# Mutations at the interface of a minibinder with EspL

The site considered here on EspL, an ESX-1 secretion-associated protein of *Mycobacterium tuberculosis*, posed a problem of covering an uneven surface. Aliphatic side chains from a strand and adjoining helices formed a nonpolar patch, bordered by amides, charged groups and a tryptophan. A binder had to shield the patch from water while accommodating that border. All structures and binding effects described here were computed, not measured.

Target sequence: MSMDELDPHVARALTLAARFQSALDGTLNQMNNGSFRATDEAETVEVTINGHQWLTGLRIEDGLLKKLGAEAVAQRVNEALHNAQAAASAYNDAAGEQLTAALSAMSRAMNEGMA

Starting binder, 76 residues: GDYKLIEIREISREEFLELAEEFEEEGSVEPFAEISLEEIESADEFWSFRFEDEDGNVIFLLINGNGAQIAAFKLN

Predicted complex (target, then binder):
Amino acid sequence: MSMDELDPHVARALTLAARFQSALDGTLNQMNNGSFRATDEAETVEVTINGHQWLTGLRIEDGLLKKLGAEAVAQRVNEALHNAQAAASAYNDAAGEQLTAALSAMSRAMNEGMA
Amino acid sequence: GDYKLIEIREISREEFLELAEEFEEEGSVEPFAEISLEEIESADEFWSFRFEDEDGNVIFLLINGNGAQIAAFKLN
């Protein structure tokens, strides 16, 4: 059905709904495509996670496992992992704020057009 | 969710190969890095890293003694 065959109010509503869906999809893609890298304080371990919070990379300084042993290395890995997860949270919060602002602007445009 | 490293365990070359084959058959392999047969044959040490999240999802990482070669497997 072409937009030209619709009641102008219905056509406008469908257009605004499409813009809303596009903004939502764009925000979800932004969150899903993120990659977040962090280290421990000594920079001996680096962890990478994606926007789904899945572990996608781990690098450990050469020889560190033999030098420090498994327990100490595990603590550094978990420190790096915590830091990466904090970065991912901040990024997703910022993306959500942008989505909220976009939806508020579109809601105002819809209300003004209907009035 | 949030993953946490639960265990690091030194393993034999034979156990490493068995785990890698099992995980490739059953789980999705995350796009970390590919481990070549040459790297496996030349490595002296092999390590298994077990991560768990709040929902019980498990990731194993298999790492050689140089710490740069990683295969990852999701079990759920």

Each candidate was made from, and compared with, the parent, meaning the best design up to that point.

## The binder's N-terminal segment

The G1A+E10D+L61M candidate was predicted to bind about as strongly as the parent, which was retained. Binder Met61 kept the leucine's contacts with target Leu55 and Leu58 and also reached Gly57, which binder Phe32 no longer covered. One flexible nonpolar side chain apparently served as well as another. Binder positions 1 and 10 had little contact before or after.

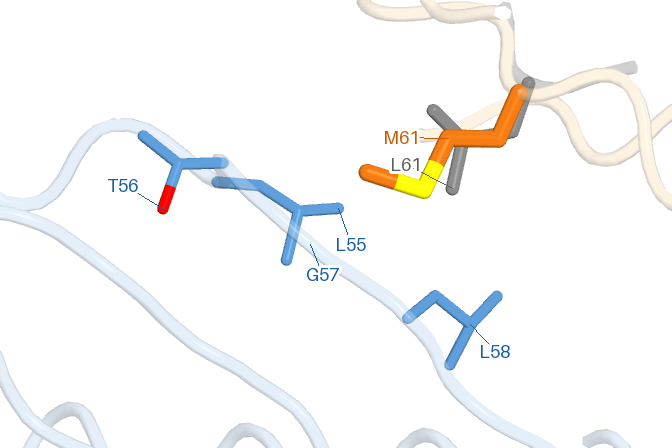
L61M beside target Leu55, Thr56, Gly57 and Leu58, with the old side chain in gray, the new one in orange and target residues in blue. Only one of the repeated predictions is pictured each time, with dashes for its possible hydrogen bonds; the text goes by what most predictions agree on, which may be fewer bonds.

With G1A+K4R+I8D, the binder was expected to bind far less avidly, and the candidate was discarded. No reliable bound arrangement emerged. In the parent, Ile8 on the first strand lay against target Leu65, Ala70, Val73 and Ala74, whereas Gly1 and Lys4 only grazed the target. Placing a carboxylate in that nonpolar site, at the cost of its hydration, was the likeliest cause.

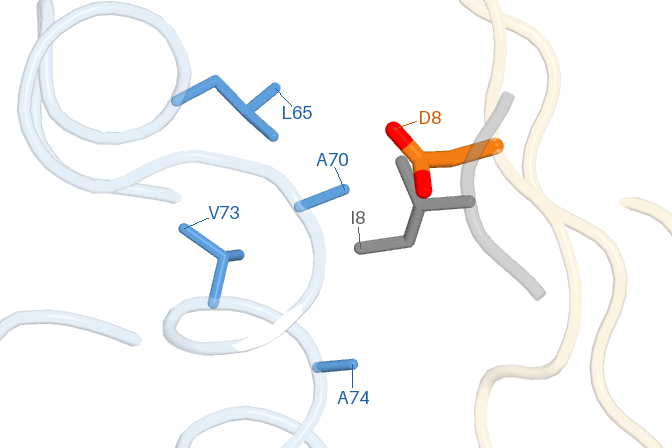
I8D with target Leu65, Ala70, Val73 and Ala74.

Following D2N+A68P, the target was predicted to be bound better, and this candidate became the parent. Binder Asn2 stayed against target Gln85 and added a hydrogen bond to Gln53, plausibly because an amide can donate as well as accept. Pro68 made no stable contact but may have stiffened its binder loop. Target Lys66 gained packing from binder Trp47 and lost its salt bridge to binder Glu45.

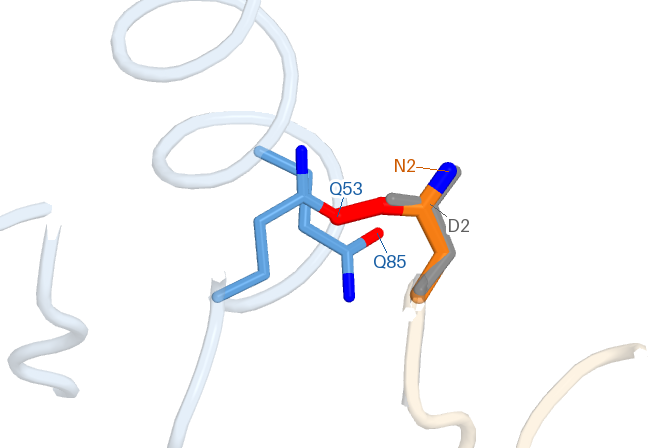
D2N with target Gln53 and Gln85.

The predicted effect of K4H+F73Y was, in a word, neutral, and neither mutation was kept. Binder His4 settled against target Asn78, which the lysine had only brushed, while position 73 remained out of contact. Binder Tyr3 and Phe60 gained packing, but Asn2 lost both target glutamines and Leu61 lost target Leu58. The gains and losses appeared to cancel.

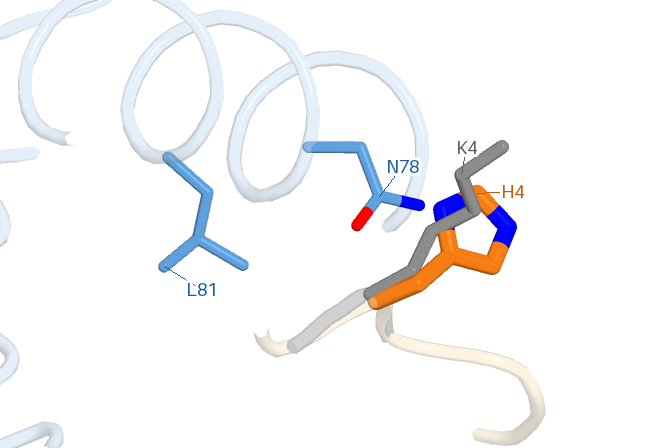
K4H with target Asn78 and Leu81.

## The nonpolar face

For L5D+F32R, the modelled interface was weaker, and the parent stood. Binder Leu5 had covered target Ala74 and Val77 and formed a backbone hydrogen bond to Asn78, while loop residue Phe32 had lain across target Leu55, Thr56 and Gly57. Neither charged replacement held a contact, probably because both favored water over these largely nonpolar surfaces. The binder shifted, and its Asn2 and Tyr3 lost their hydrogen bonds.

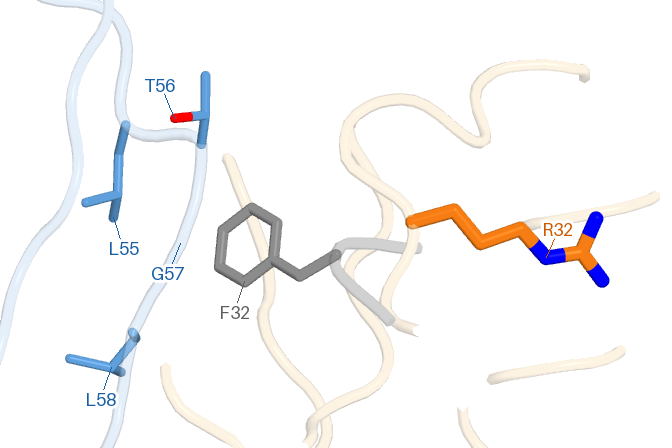
F32R with target Leu55, Thr56, Gly57 and Leu58.

The Y3F+E25P+W47R candidate fell far short of the parent in predicted binding and was dropped. Binder Phe3 preserved the backbone hydrogen bond to target Gln85 and reached Trp54. Arg47, on the binder's second strand, kept target Leu65 but lost the tryptophan's contact with Lys66, a residue it might repel. The binder moved, and its Glu10 and Glu45 also left that lysine. Pro25, away from the interface, could have disrupted the binder's first helix.

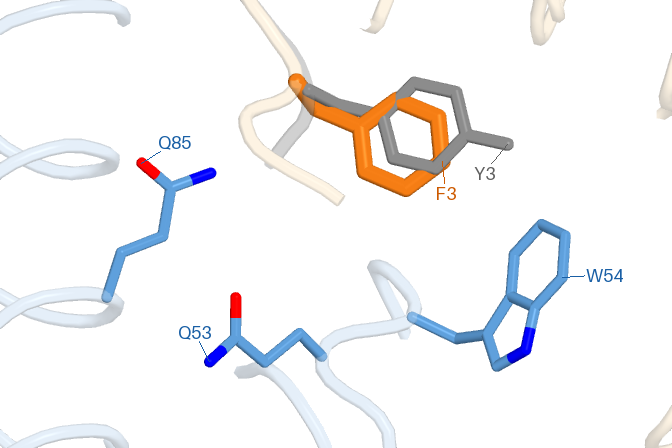
Y3F with target Gln53, Trp54 and Gln85.

The K4R+I63F+I70L candidate was computed to bind more strongly and replaced the parent. On the binder's third strand, Ile63 had only skimmed target Leu58 and Ile60. The larger Phe63 packed against Ile60 and Leu65, although binder Phe49 gave up the latter. Arg4 remained peripheral and Leu70 out of contact, so better filling by the ring was the simplest explanation, though it was not tested alone.

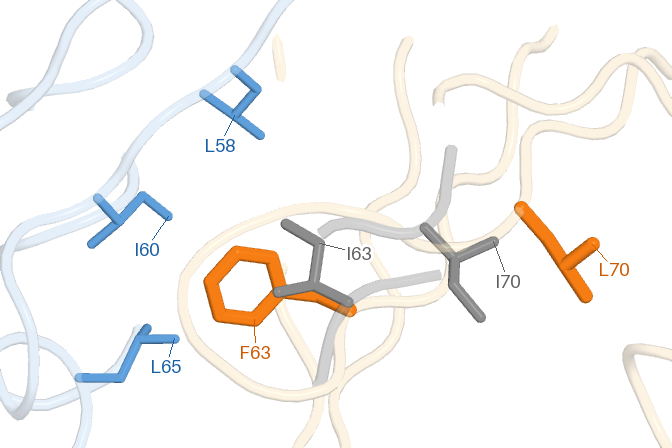
I63F and I70L with target Leu58, Ile60 and Leu65.

With F49I+F51V, the binder was expected to hold the target far less tightly, and both mutations were rejected. On the binder's second strand, Phe49 had spanned target Leu58 and Ile60, but Ile49 reached only Leu58. Phe51 had covered target Leu55, Val77 and Leu81, but Val51 scarcely met Leu81. New contacts from binder Tyr3 did not compensate. Both replacements were nonpolar and suited to strands, suggesting that size and shape mattered.

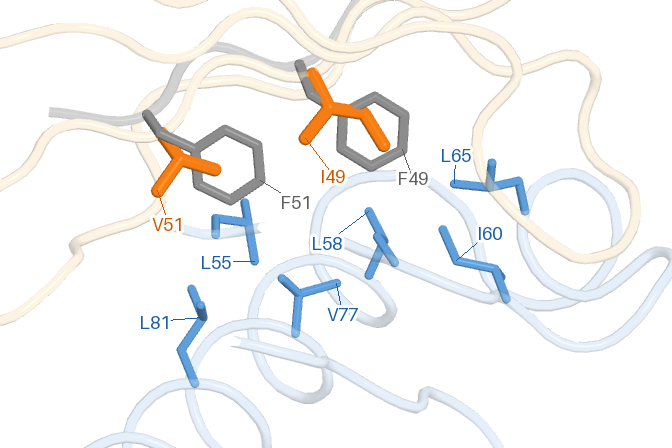
F49I and F51V with target Leu55, Leu58, Ile60, Leu65, Val77 and Leu81.

## Target Trp54 and the adjacent strand

Following A20L+E30Y+F73W, the target was predicted to be bound about as well as before, so the parent was unchanged. Tyr30, in a binder loop, packed against target Trp54, where the parent's glutamate had no stable contact. Binder positions 20 and 73 stayed clear of the target. The added aromatic contact brought no evident net benefit.

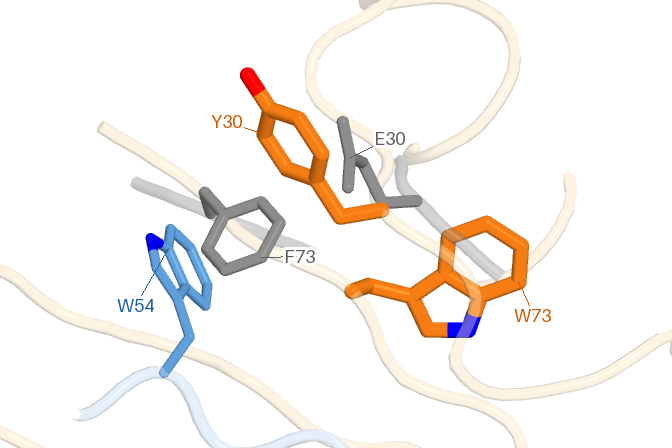
E30Y and F73W with target Trp54.

The predicted result of E10F+F49V+F63Y was much worse binding, and the candidate was set aside. Binder Phe10 traded the glutamate's salt bridge with target Lys66 for a glancing contact with Leu65. Val49 lost target Ile60 and nearly lost Leu58. Tyr63 lay on target Leu58 instead of Ile60 and Leu65, perhaps because its hydroxyl was hard to bury there. Any of the three could have contributed.

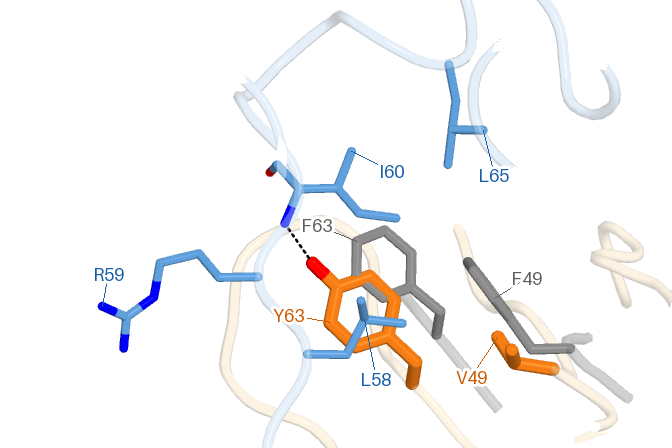
F63Y and F49V with target Leu58, Arg59, Ile60 and Leu65.

For L5N+F32Y+F63L, the computed interface was far poorer, and nothing was carried forward. Binder Asn5 lost all the leucine's contacts with the target helix, consistent with a polar group suiting that site poorly. Tyr32 kept target Thr56 and Gly57 but lost Leu55 and Leu58, and the smaller Leu63 hardly reached target Ile60 and Leu65. The binder shifted, releasing target Gln85.

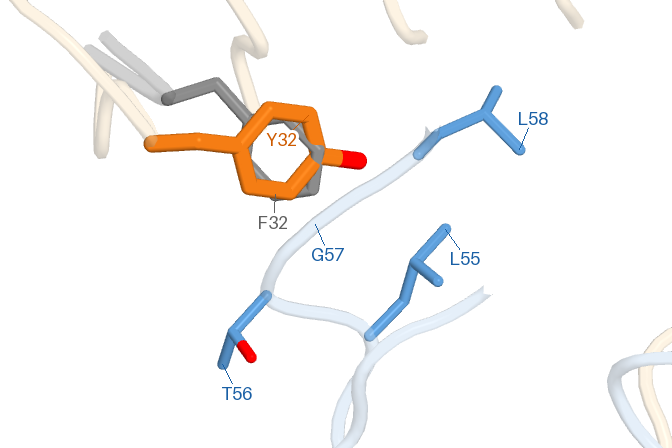
F32Y with target Leu55, Thr56, Gly57 and Leu58.

The E30Y+F73W+L75E candidate outperformed the parent in predicted binding and succeeded it. Binder Tyr30 and Trp73 both packed against target Trp54, and Tyr30 hydrogen-bonded to the backbone of target Leu55. Neither position had a stable contact in the parent. The same pair had been neutral alongside A20L, where only the Tyr30 packing appeared, so its benefit seemed to depend on context. Neither position 20 nor 75 contacted the target, leaving unexplained why the rings engaged more fully here.

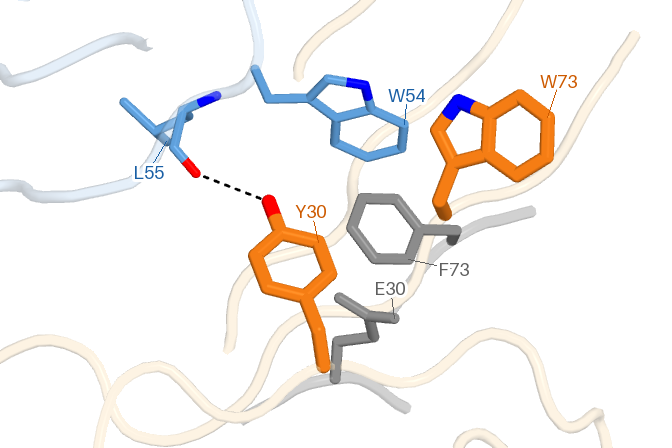
E30Y and F73W with target Trp54 and Leu55.

## The binder's strands and flanking loops

The R4K+F49L+L61Y candidate was predicted to bind less strongly and was not adopted. Binder Leu49 made only marginal contact with target Leu58 and Ile60, while Lys4 was as peripheral as the arginine. Tyr61 packed more closely than leucine on target Leu55 and Leu58, but binder Phe32 and Phe63, respectively, lost those residues, and Tyr30 moved from target Trp54 to Thr56. The new ring may have displaced its neighbors without replacing the packing lost at position 49.

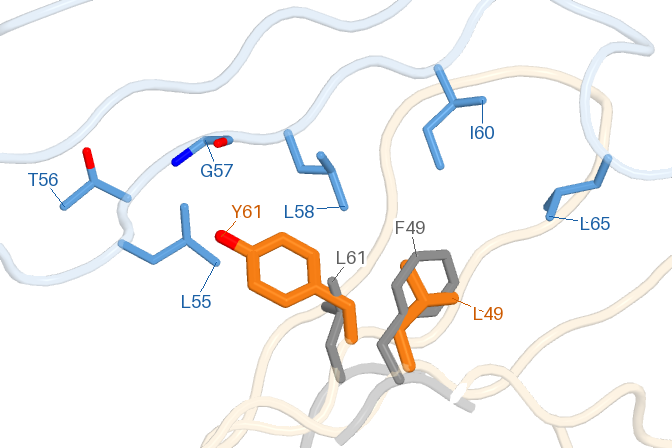
L61Y and F49L with target Leu55, Thr56, Gly57, Leu58, Ile60 and Leu65.

With L37P+W47R+F49Y, binding was expected to be far weaker, and the parent was kept. The complex could not be modelled with confidence. Binder Arg47 again put a positive charge where tryptophan had covered target Leu65 and Lys66, and Tyr49 brought a hydroxyl to the position facing target Leu58 and Ile60. Pro37 might also have destabilized the binder's second helix, so the cause could not be assigned.

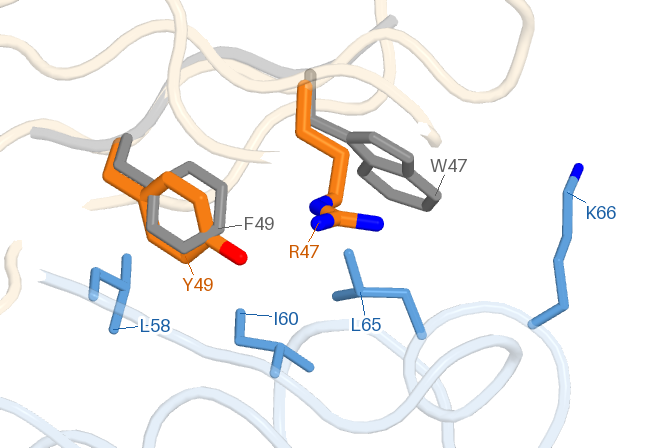
F49Y and W47R, overlaid on the parent's pose, with target Leu58, Ile60, Leu65 and Lys66.

Following L5M+G65K, the target was predicted to be bound much worse, and the candidate was abandoned. It too gave no dependable complex. Binder Met5 was still nonpolar but may have fitted target Ala74 and Val77 less well than branched leucine. Alternatively, the binder loop at Gly65, which had just touched target Asp62, may have needed glycine's backbone freedom. The parent's contacts could not distinguish these explanations.

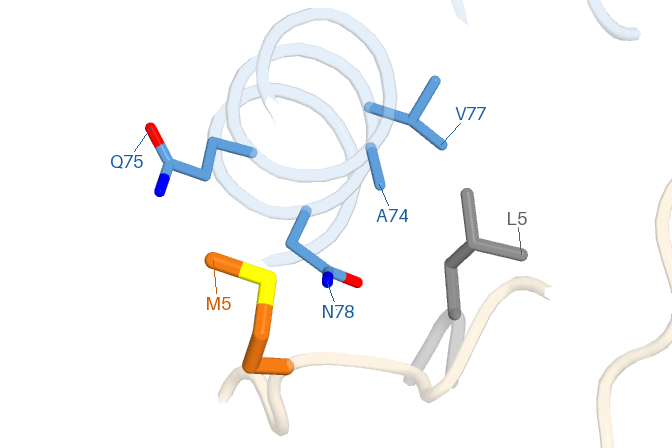
L5M, overlaid on the parent's pose, with target Ala74, Gln75, Val77 and Asn78.

The predicted effect of F32S+W47F+F51M was a large loss, and the parent remained. Binder Ser32 lost the ring's contacts with target Leu55, Thr56 and Gly57. Phe47 kept target Leu65 but not Lys66, whose salt bridge passed from binder Glu10 to Glu45. Met51 only brushed target Leu55 and Leu81, and binder Phe63 lost Leu65. Reduced aromatic surface at three sites probably left the patch poorly covered.

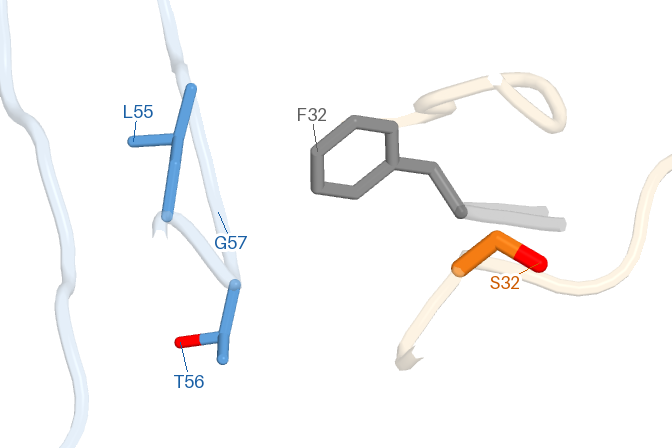
F32S with target Leu55, Thr56 and Gly57.

## Requirements of the site

The best design carried D2N+K4R+E30Y+I63F+A68P+I70L+F73W+L75E. It had a confidently modelled interface and was predicted to bind far better than the starting binder.

Final binder: GNYRLIEIREISREEFLELAEEFEEEGSVYPFAEISLEEIESADEFWSFRFEDEDGNVIFLLFNGNGPQLAAWKEN

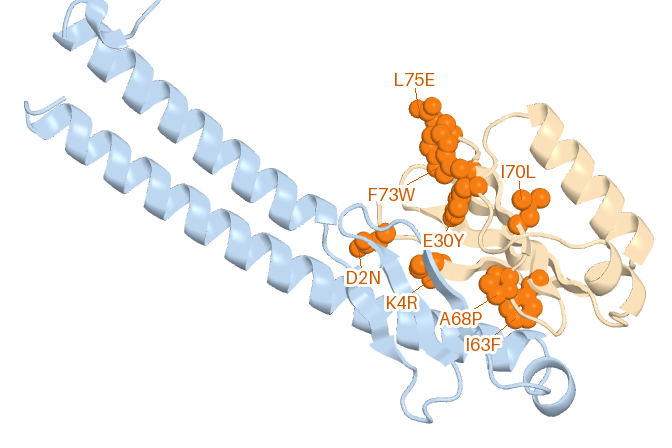
The final complex, with the target in pale blue, the binder in pale orange and side chains differing from the start as orange spheres.

Because mutations came in groups, the preferences at individual positions were inferred. The predictions favored branched aliphatic residues, binder Leu5 and Ile8, against the target helix bearing Ala70, Val73, Ala74 and Val77. Across the rest of the patch they favored large aromatics: binder Phe32 over target Leu55 to Gly57, Phe51 on Leu55 and Leu81, Phe49 and Phe63 around Leu58 and Ile60, and Trp47 on Leu65 and Lys66.

At the border, the favored design placed binder Tyr30 and Trp73 against target Trp54, Asn2 and the Tyr3 backbone against target Gln85, and Glu10 in a salt bridge with target Lys66. Binder positions 1 and 4 appeared tolerant, and position 61 accepted methionine.

The predictions disfavored candidates with charged or small polar residues at binder positions 5, 8, 32 or 47, smaller side chains at 49, 51 or 63, or tyrosine in place of phenylalanine at 32, 49 or 63. Prolines in the binder's helices and the L5M+G65K combination also accompanied large predicted losses.